# Antibody recognition of a Sphingomonadaceae ECF-type sigma factor

The surface covered by this antibody Fv lay mostly on helices of an ECF-type sigma factor from Sphingomonadaceae. It combined nonpolar patches of leucine and isoleucine with acidic side chains and arginines.

Target sequence: MNDSHDPALLERLEDALLRLPRIQRDIFLAVRLDALSYGEIAERTGLTKRQVERLFAKALGNFSRNLRDPLRQRWRRWLR

Starting antibody: VH: QVQLQESGPGLVKPSETLSLTCTVSGFSMLLREWHWVRQAPGKGLEWLGVILPRGRTNYNTPFTSRLTISVDTSKNQFSLKLSSVTAADTAVYYCARFEFESLDHWGQGTLVTVSS VL: EIVLTQSPDFQSVTPKEKVTITCRASQSVSNYLHWYQQKPDQSPKLLIKHATFRMSGIPSRFSGSGSGTDFTLTINSLEAEDAATYYCQQIYSDIFTFGQGTKLEIK

The two are predicted to dock like this:
């Protein structure tokens, strides 16, 4: 049975990612969708590998919090 | 390898609508920002606008009444429509991806000429 | 709208000379200022992001400096292949803008 649970869950997951700061979202997507290494991301961002690792960890923590609290303030789209 | 490719008619008549498509390959479009930039012959770069995740758009001020950017993720494409064109809209049109706080991947560009 | 004004508009230069291109923003953009190179009939190429970070593969003769409203791109020993048009771009605002461009030619 294909029901609305999949679309509603996808929307909630997307909202949680969109509420991340832009750099955290970009790093999250690069790791999870593009399978880039921390080193490859460091090369593209000018960050150190350690900074990339910390930002990815922050992205995971913020993503989890955003999933638990869908009414949390949204990031403004023109700010990072 | 080609990752973004503009396509569409190279000639458009005045007062008609300019329509272009950017085909994205080798990368996921999911939750990313997709931009259009143009350059009139012999002139500088002009940012037109962006389509954000979930289809929200932001357009440069002079274009808010004429510009439509849309996305079709099932085809890995995003598109530009610019209505009521004049000779001033003759330009090379580029699509680009915004990632890691910069326009880091650009299409090759396509010339569109507005002429009677 | 944040206006970026480059100087000079055009410069004819001799190889191995130092070239300085400036970009002035109408309001502070912090370090959210990028530099692009565009050769004839090519797409723009990102050279420097966030005012000072040189992208991978860009020769070390290119450097950027500045923050806020005043930015500089420097080419310390110009080479023939550096003949191009250079653009600054700000991404501080929701509406991105480019400078008008600086065209460099080789004598």
């Amino acid at each position: 049975m294909n029901d609305s649970h999949d679309p509603a869950l996808l929307e909630r997951l997307e909202d949680a990612l969109l509420r991340l700061p832009r750099i955290q979202r970009d790093i999250f997507l690069a790791v999870r969708l593009d399978a880039l290494s921390y080193g490859e991301i460091a090369e593209r961002t000018g960050l150190t590998k350690r900074q990339v690792e910390r930002l990815f960890a922050k992205a995971l923590g913020n993503f989890s919090r955003n999933l638990r609290d869908p009414l949390r303030q949204r990031w403004r789209r023109w700010l990072r | 390898q080609v990752q973004l490719q503009e396509s569409g008619p190279g000639l458009v008549k005045p007062s008609e609508t300019l329509s272009l498509t950017c085909t994205v390959s080798g990368f996921s479009m999911l939750l990313r920002e997709w931009h259009w930039v143009r350059q009139a012959p012999g002139k500088g770069l002009e940012w037109l606008g962006v389509i954000l995740p979930r289809g929200r758009t932001n357009y440069n001020t002079p274009f808010t009444s004429r510009l439509t950017i849309s996305v079709d993720t099932s085809k890995n494409q995003f598109s530009l429509k610019l209505s009521s064109v004049t000779a001033a809209d003759t330009a090379v049109y580029y699509c680009a991806r915004f990632e890691f706080e910069s326009l880091d991947h650009w299409g090759q560009g396509t010339l569109v000429t507005v002429s009677s | 709208e944040i206006v970026l004004t480059q100087s000079p508009d055009f410069q004819s230069v001799t190889p191995k000379e130092k070239v300085t291109i400036t970009c002035r923003a109408s309001q502070s953009v912090s370090n959210y200022l990028h530099w692009y190179q565009q050769k004839p009939d090519q797409s723009p190429k990102l050279l420097i992001k966030h005012a000072t970070f040189r992208m991978s593969g860009i020769p070390s003769r290119f450097s950027g400096s500045g923050s806020g409203t005043d930015f500089t791109l420097t080419i310390n020993s110009l080479e023939a292949e550096d003949a191009a048009t250079y653009y600054c771009q700000q991404i501080y605002s929701d509406i991105f803008t480019f400078g008008q461009g600086t065209k460099l030619e080789i004598k």

All structures and binding effects described here were computed, not measured. Antibody residues are marked HC (heavy chain) or LC (light chain) and numbered sequentially along each chain; unmarked residues belong to the target. Each trial was made from, and compared with, the best design so far, called the baseline.

## Trial 1: HC R32Y/L52F

Predicted affinity was higher with HC R32Y/L52F, which became the baseline. In CDR-H1, HC Tyr32 gave up the arginine's salt bridge to Asp34 but covered Leu33 as well as Leu29. HC position 52 made no lasting contact in either form. The pose shifted, pairing HC Arg97 with Asp34 and bringing HC Phe100 against Ile23 and Ala30, while bridges to Arg25 and Glu14 disappeared. Broader nonpolar contact may explain the gain, though neither change was tested alone.

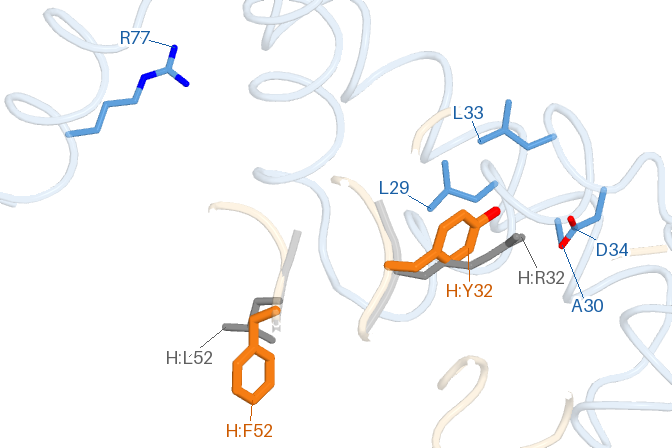
HC R32Y/L52F with Leu29, Leu33 and Asp34; old side chains are gray, new ones orange and target residues blue. Only one of the repeated predictions is pictured each time, with dashes for its possible hydrogen bonds; the description keeps to bonds found in a majority of the models.

## Trial 2: HC Y32W/E99D

HC Y32W/E99D was predicted to bind far worse. It enlarged the ring lying against Leu29 and Leu33 and shortened a CDR-H3 carboxylate that had paired with Arg44. No reliable binding geometry emerged to show which change was responsible.

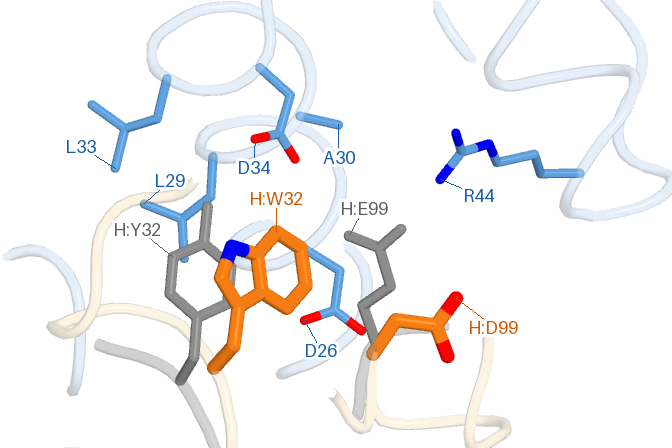
HC Y32W/E99D overlaid on the baseline pose, with Leu29, Leu33, Asp34 and Arg44.

## Trial 3: LC F53L

LC F53L was predicted to be harmless, but was not retained. Leucine preserved the CDR-L2 contacts with Thr45 and Gly46, suggesting that they did not require an aromatic ring. Elsewhere, HC Glu99 and HC His105 lost polar bonds to Arg44 at no evident cost.

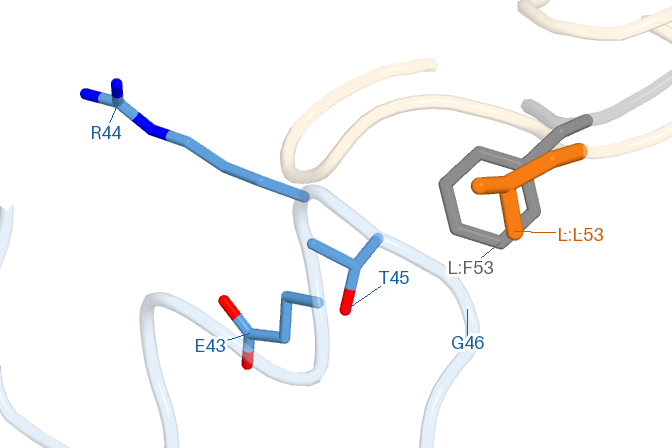
LC F53L beside Thr45 and Gly46.

## Trial 4: HC D104E

HC D104E was computed to be favorable and entered the baseline. The CDR-H3 aspartate had formed a salt bridge with Arg44, whereas the longer glutamate only grazed it. HC Glu99 also lost its bridge to Arg44, so the contacts did not explain the gain.

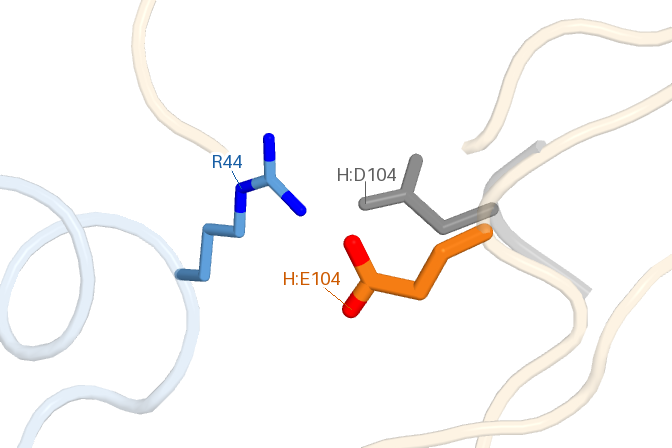
HC D104E beside Arg44.

## Trial 5: HC F100I/E104D

Predicted affinity was much lower with HC F100I/E104D. HC Phe100 had nestled among Ile23, Asp26, Ile27, Ala30, Ile41 and Thr45, and the variant could not be placed reliably. HC E104D undid the preceding gain, but the size of the loss suggested that the smaller, branched isoleucine also filled this site poorly.

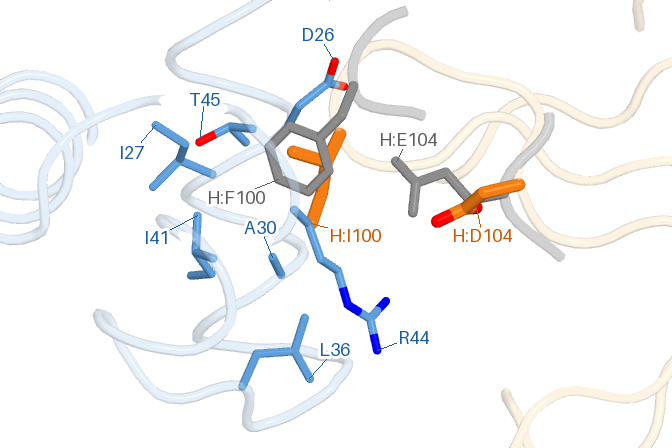
HC F100I/E104D with Ile27, Ala30, Ile41 and Arg44.

## Trial 6: LC K49G

LC K49G was predicted to destabilize the complex severely. This framework lysine had donated a hydrogen bond to the Arg44 backbone. Glycine has no side chain to reach that far, which may be why no dependable pose was found.

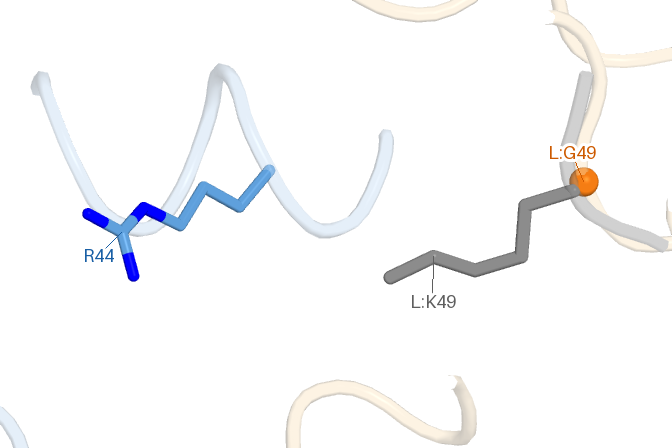
LC K49G overlaid on the baseline pose, with Arg44.

## Trial 7: HC L31K/R54K

HC L31K/R54K was computed to be highly unfavorable, leaving the binding geometry uncertain. HC Leu31 had rested against Glu14, Leu17, Leu18 and Leu29, a largely nonpolar setting for a new charge. HC Arg54 had bridged Glu11 and Asp15 while covering Leu18; lysine kept its charge but lacked its broad guanidinium group. Either change could have contributed.

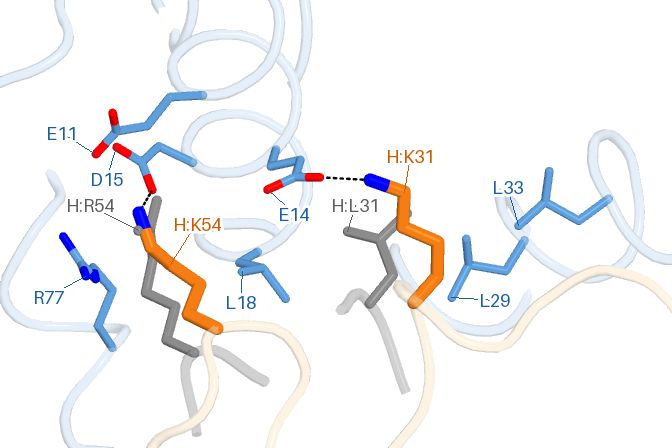
HC L31K/R54K with Glu11, Asp15, Leu18 and Leu29.

## Trial 8: HC E101D/E104D

The HC E101D/E104D variant was predicted to bind worse. Either acid at HC position 101 merely brushed Asp26, while HC Asp104 recovered its salt bridge to Arg44. Given trial 4, that reversion alone could account for the loss.

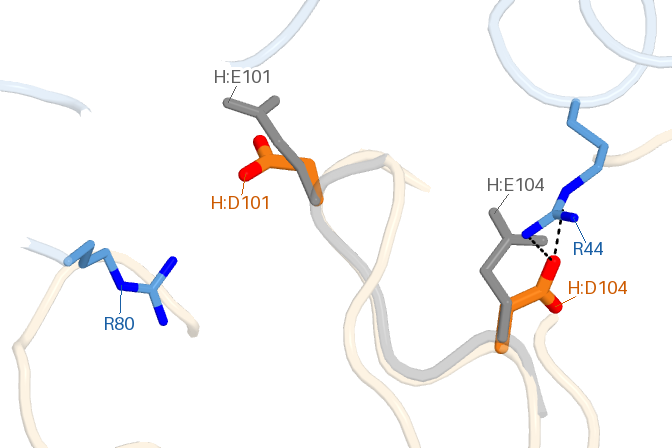
HC E101D/E104D with Arg44 and Arg80.

## Trial 9: HC E99V

HC E99V left predicted affinity essentially unchanged and was not adopted. Valine removed a negative charge near Asp34 and made contact with Asp26. Relief of that repulsion may have been offset by placing a nonpolar group against an acid.

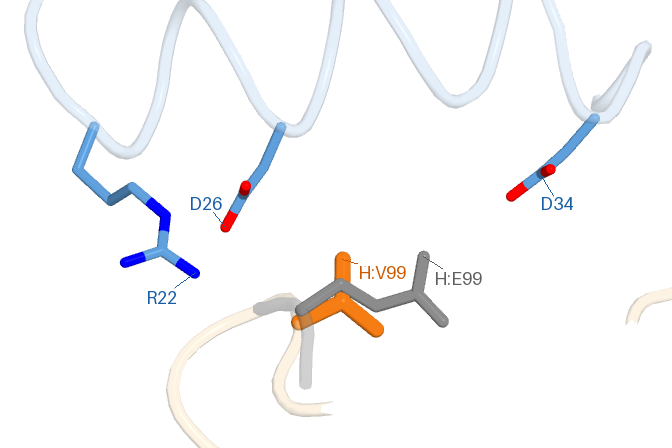
HC E99V with Arg22, Asp26 and Asp34.

## Trial 10: HC Y32M

HC Y32M was predicted to be harmful. Methionine reached Leu29 but not Leu33, suggesting that the flat tyrosine ring spanned the two leucines better. Contacts from HC Arg54 to Glu11 and HC Phe98 to Arg22 also lapsed.

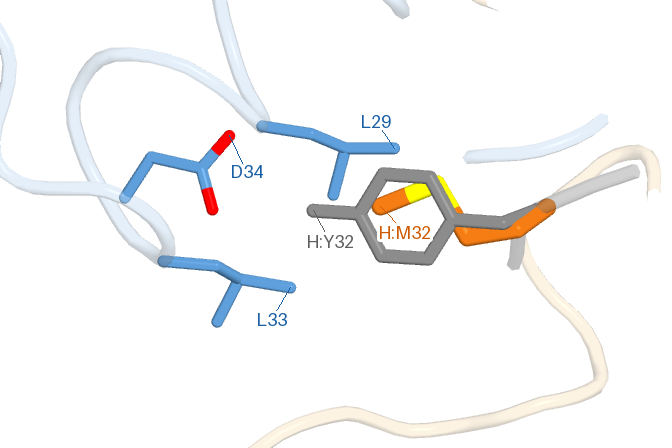
HC Y32M with Leu29, Leu33 and Asp34.

## Trial 11: HC F98I

With HC F98I, predicted affinity fell sharply. The CDR-H3 phenylalanine had lain against Arg22, which isoleucine scarcely reached. Aromatic faces suit arginine through cation–π attraction, a plausible reason for the preference. HC Phe100 also lost its backbone hydrogen bond to Asp26, and new contacts with Glu43 and Arg44 did not compensate.

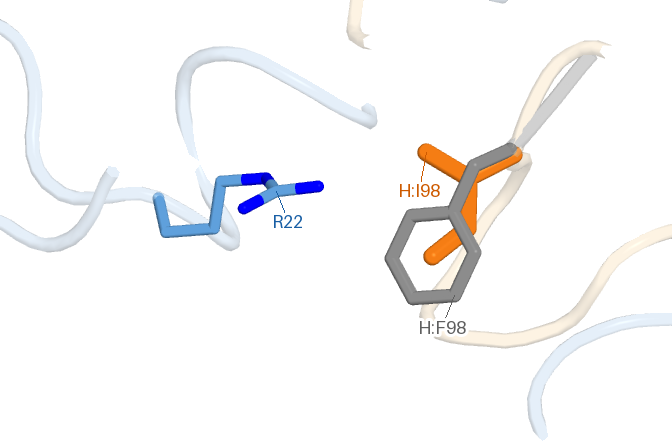
HC F98I beside Arg22.

## Trial 12: HC E99N/E104D

HC E99N/E104D was predicted to bind much worse. Asparagine removed the charge near Asp34, and the second change restored the starting aspartate, but no trustworthy pose resulted. Since valine had been tolerated at HC position 99, charge loss alone seemed an unlikely explanation.

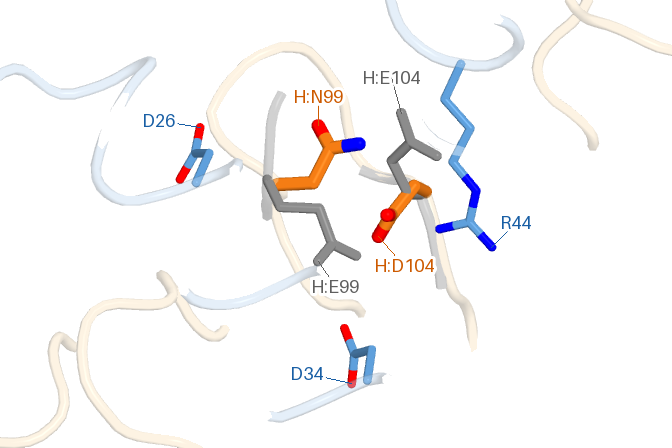
HC E99N/E104D overlaid on the baseline pose, with Asp26, Asp34 and Arg44.

## Trial 13: HC E33V

HC E33V was computed to be unfavorable. The CDR-H1 glutamate had formed a salt bridge with Arg22, whereas valine found no consistent partner. Losing that charge pair probably outweighed a new hydrogen bond from HC Tyr32 to Asp34. The Glu11 bridge and the HC Phe98 contact with Arg22 were lost too.

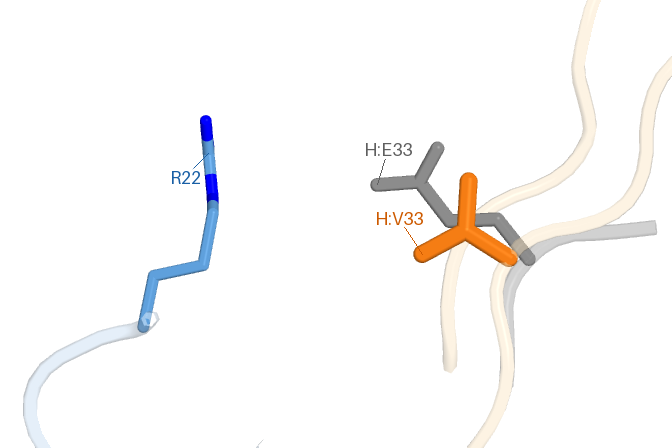
HC E33V beside Arg22.

## Trial 14: HC F27M/R97Q

Predicted affinity was lower for HC F27M/R97Q. HC Phe27 had touched Leu33 and HC Arg97 had paired with Asp34; neither replacement held onto the target. HC Tyr32 also slipped off Leu33. Both changes thus affected one patch, and their effects could not be separated.

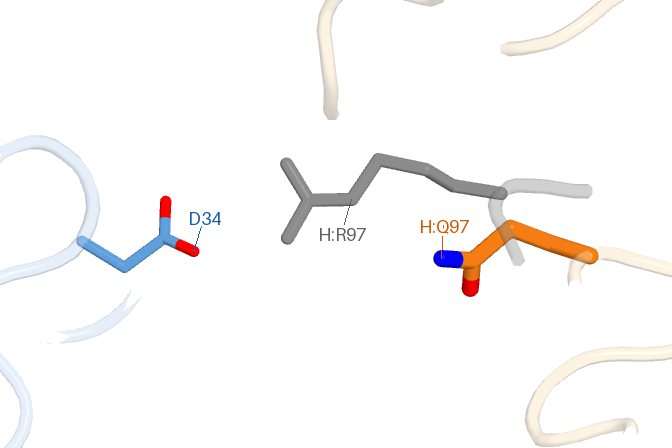
HC R97Q beside Asp34.

## Trial 15: HC P53G

HC P53G was predicted to be very harmful. The CDR-H2 proline had sat against Leu18, which glycine hardly contacted. HC Arg54 also left Leu18, and HC Tyr32 left Leu33. Proline probably supplied both nonpolar surface and a rigid loop shape that positioned its neighbor.

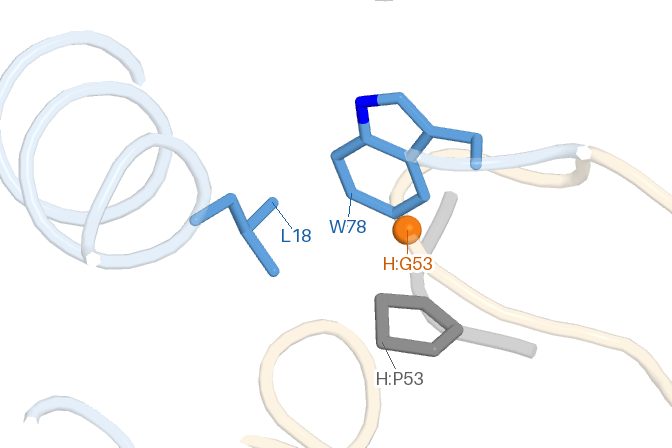
HC P53G with Leu18 and Trp78.

## Trial 16: HC S28G

HC S28G was predicted to stabilize the complex and was carried forward. The CDR-H1 serine had grazed Glu14 and Leu33, and glycine grazed only Leu33. These contacts offered no explanation, although glycine may have eased the loop's conformation. The Glu11 bridge and the HC Phe98 contact with Arg22 lapsed here too, so their loss need not have caused the earlier setbacks.

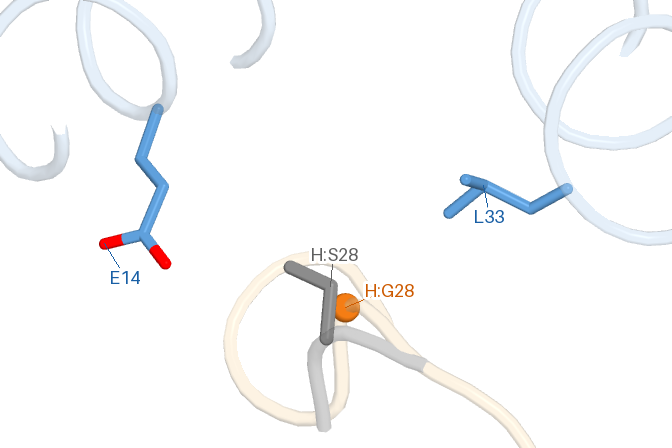
HC S28G with Glu14 and Leu33.

## Trial 17: HC P53R/R54E

HC P53R/R54E was computed to be strongly unfavorable. HC Arg53 still met Leu18, but HC Glu54 lost both the Asp15 salt bridge and its own Leu18 contact. Charge reversal beside an acidic patch was a likely cause, though removing the proline may also have mattered.

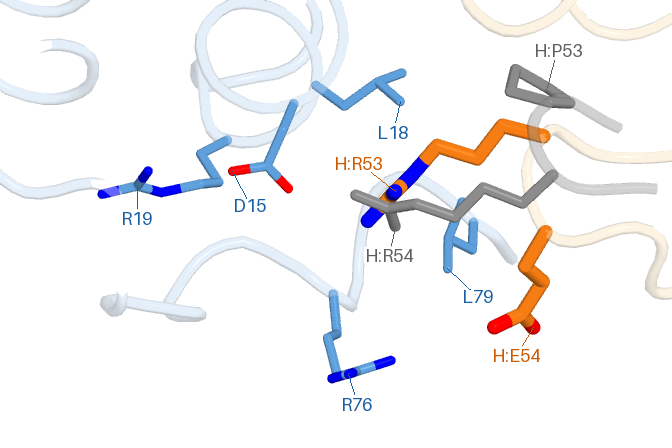
HC P53R/R54E with Asp15, Leu18 and Arg19.

## Trial 18: HC R56K/E104D

HC R56K/E104D was predicted to destabilize the complex. Lysine lost the CDR-H2 arginine's marginal contact with Arg80, and HC Asp104 again paired with Arg44. As in trial 8, the reversion may have been sufficient, leaving the lysine's effect unknown.

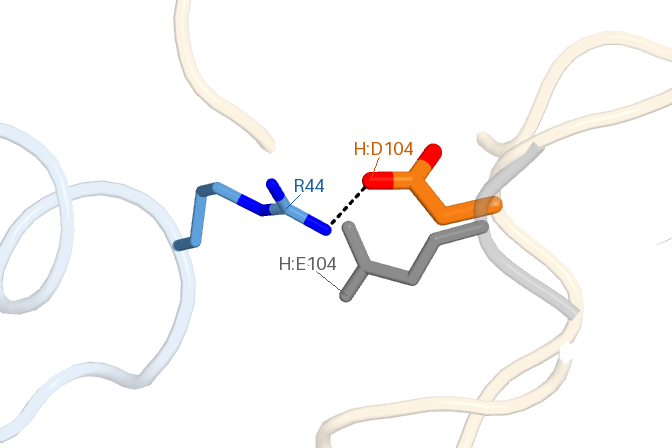
HC E104D beside Arg44.

## The combined changes: HC S28G/R32Y/L52F/D104E

The best design, from trial 16, had a confidently modelled interface and was predicted to bind far better than the starting antibody.

Final sequence: VH: QVQLQESGPGLVKPSETLSLTCTVSGFGMLLYEWHWVRQAPGKGLEWLGVIFPRGRTNYNTPFTSRLTISVDTSKNQFSLKLSSVTAADTAVYYCARFEFESLEHWGQGTLVTVSS VL: EIVLTQSPDFQSVTPKEKVTITCRASQSVSNYLHWYQQKPDQSPKLLIKHATFRMSGIPSRFSGSGSGTDFTLTINSLEAEDAATYYCQQIYSDIFTFGQGTKLEIK

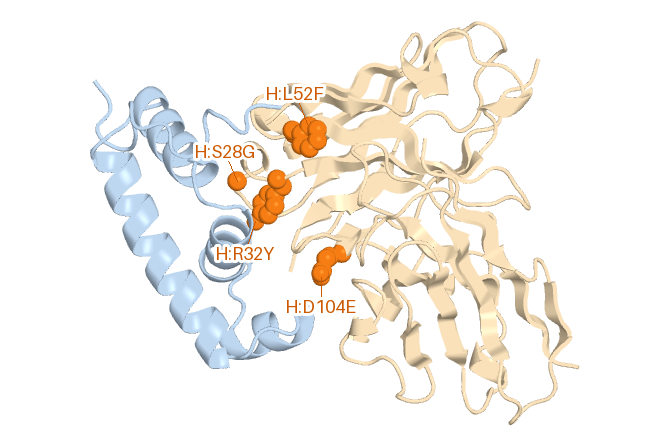
The final complex, with the target pale blue, the antibody pale orange and changed side chains as orange spheres.

## What the target wants from a binder

The predictions favored nonpolar coverage of the helices: HC Leu31 and HC Pro53 around Leu18, HC Tyr32 across Leu29 and Leu33, and HC Phe100 among Ile23, Ile27, Ala30 and Ile41. Around these lay complementary polar groups: HC Glu33 for Arg22, HC Arg54 for Asp15, HC Arg97 for Asp34, and LC Lys49 for the Arg44 backbone. Evidence for HC positions 31, 54, 97 and 100 came only from paired changes.

HC Phe98 was strongly preferred to isoleucine, although its Arg22 contact did not persist. HC Gly28 and HC Glu104 were favored despite minimal contact, while LC Leu53 and HC Val99 were tolerated.

The predictions argued against glycine at HC position 53 or LC position 49 and, less directly, against charge at HC position 31 or an acid at HC position 54. They also disfavored aspartate at HC position 104, even though it offered an extra salt bridge.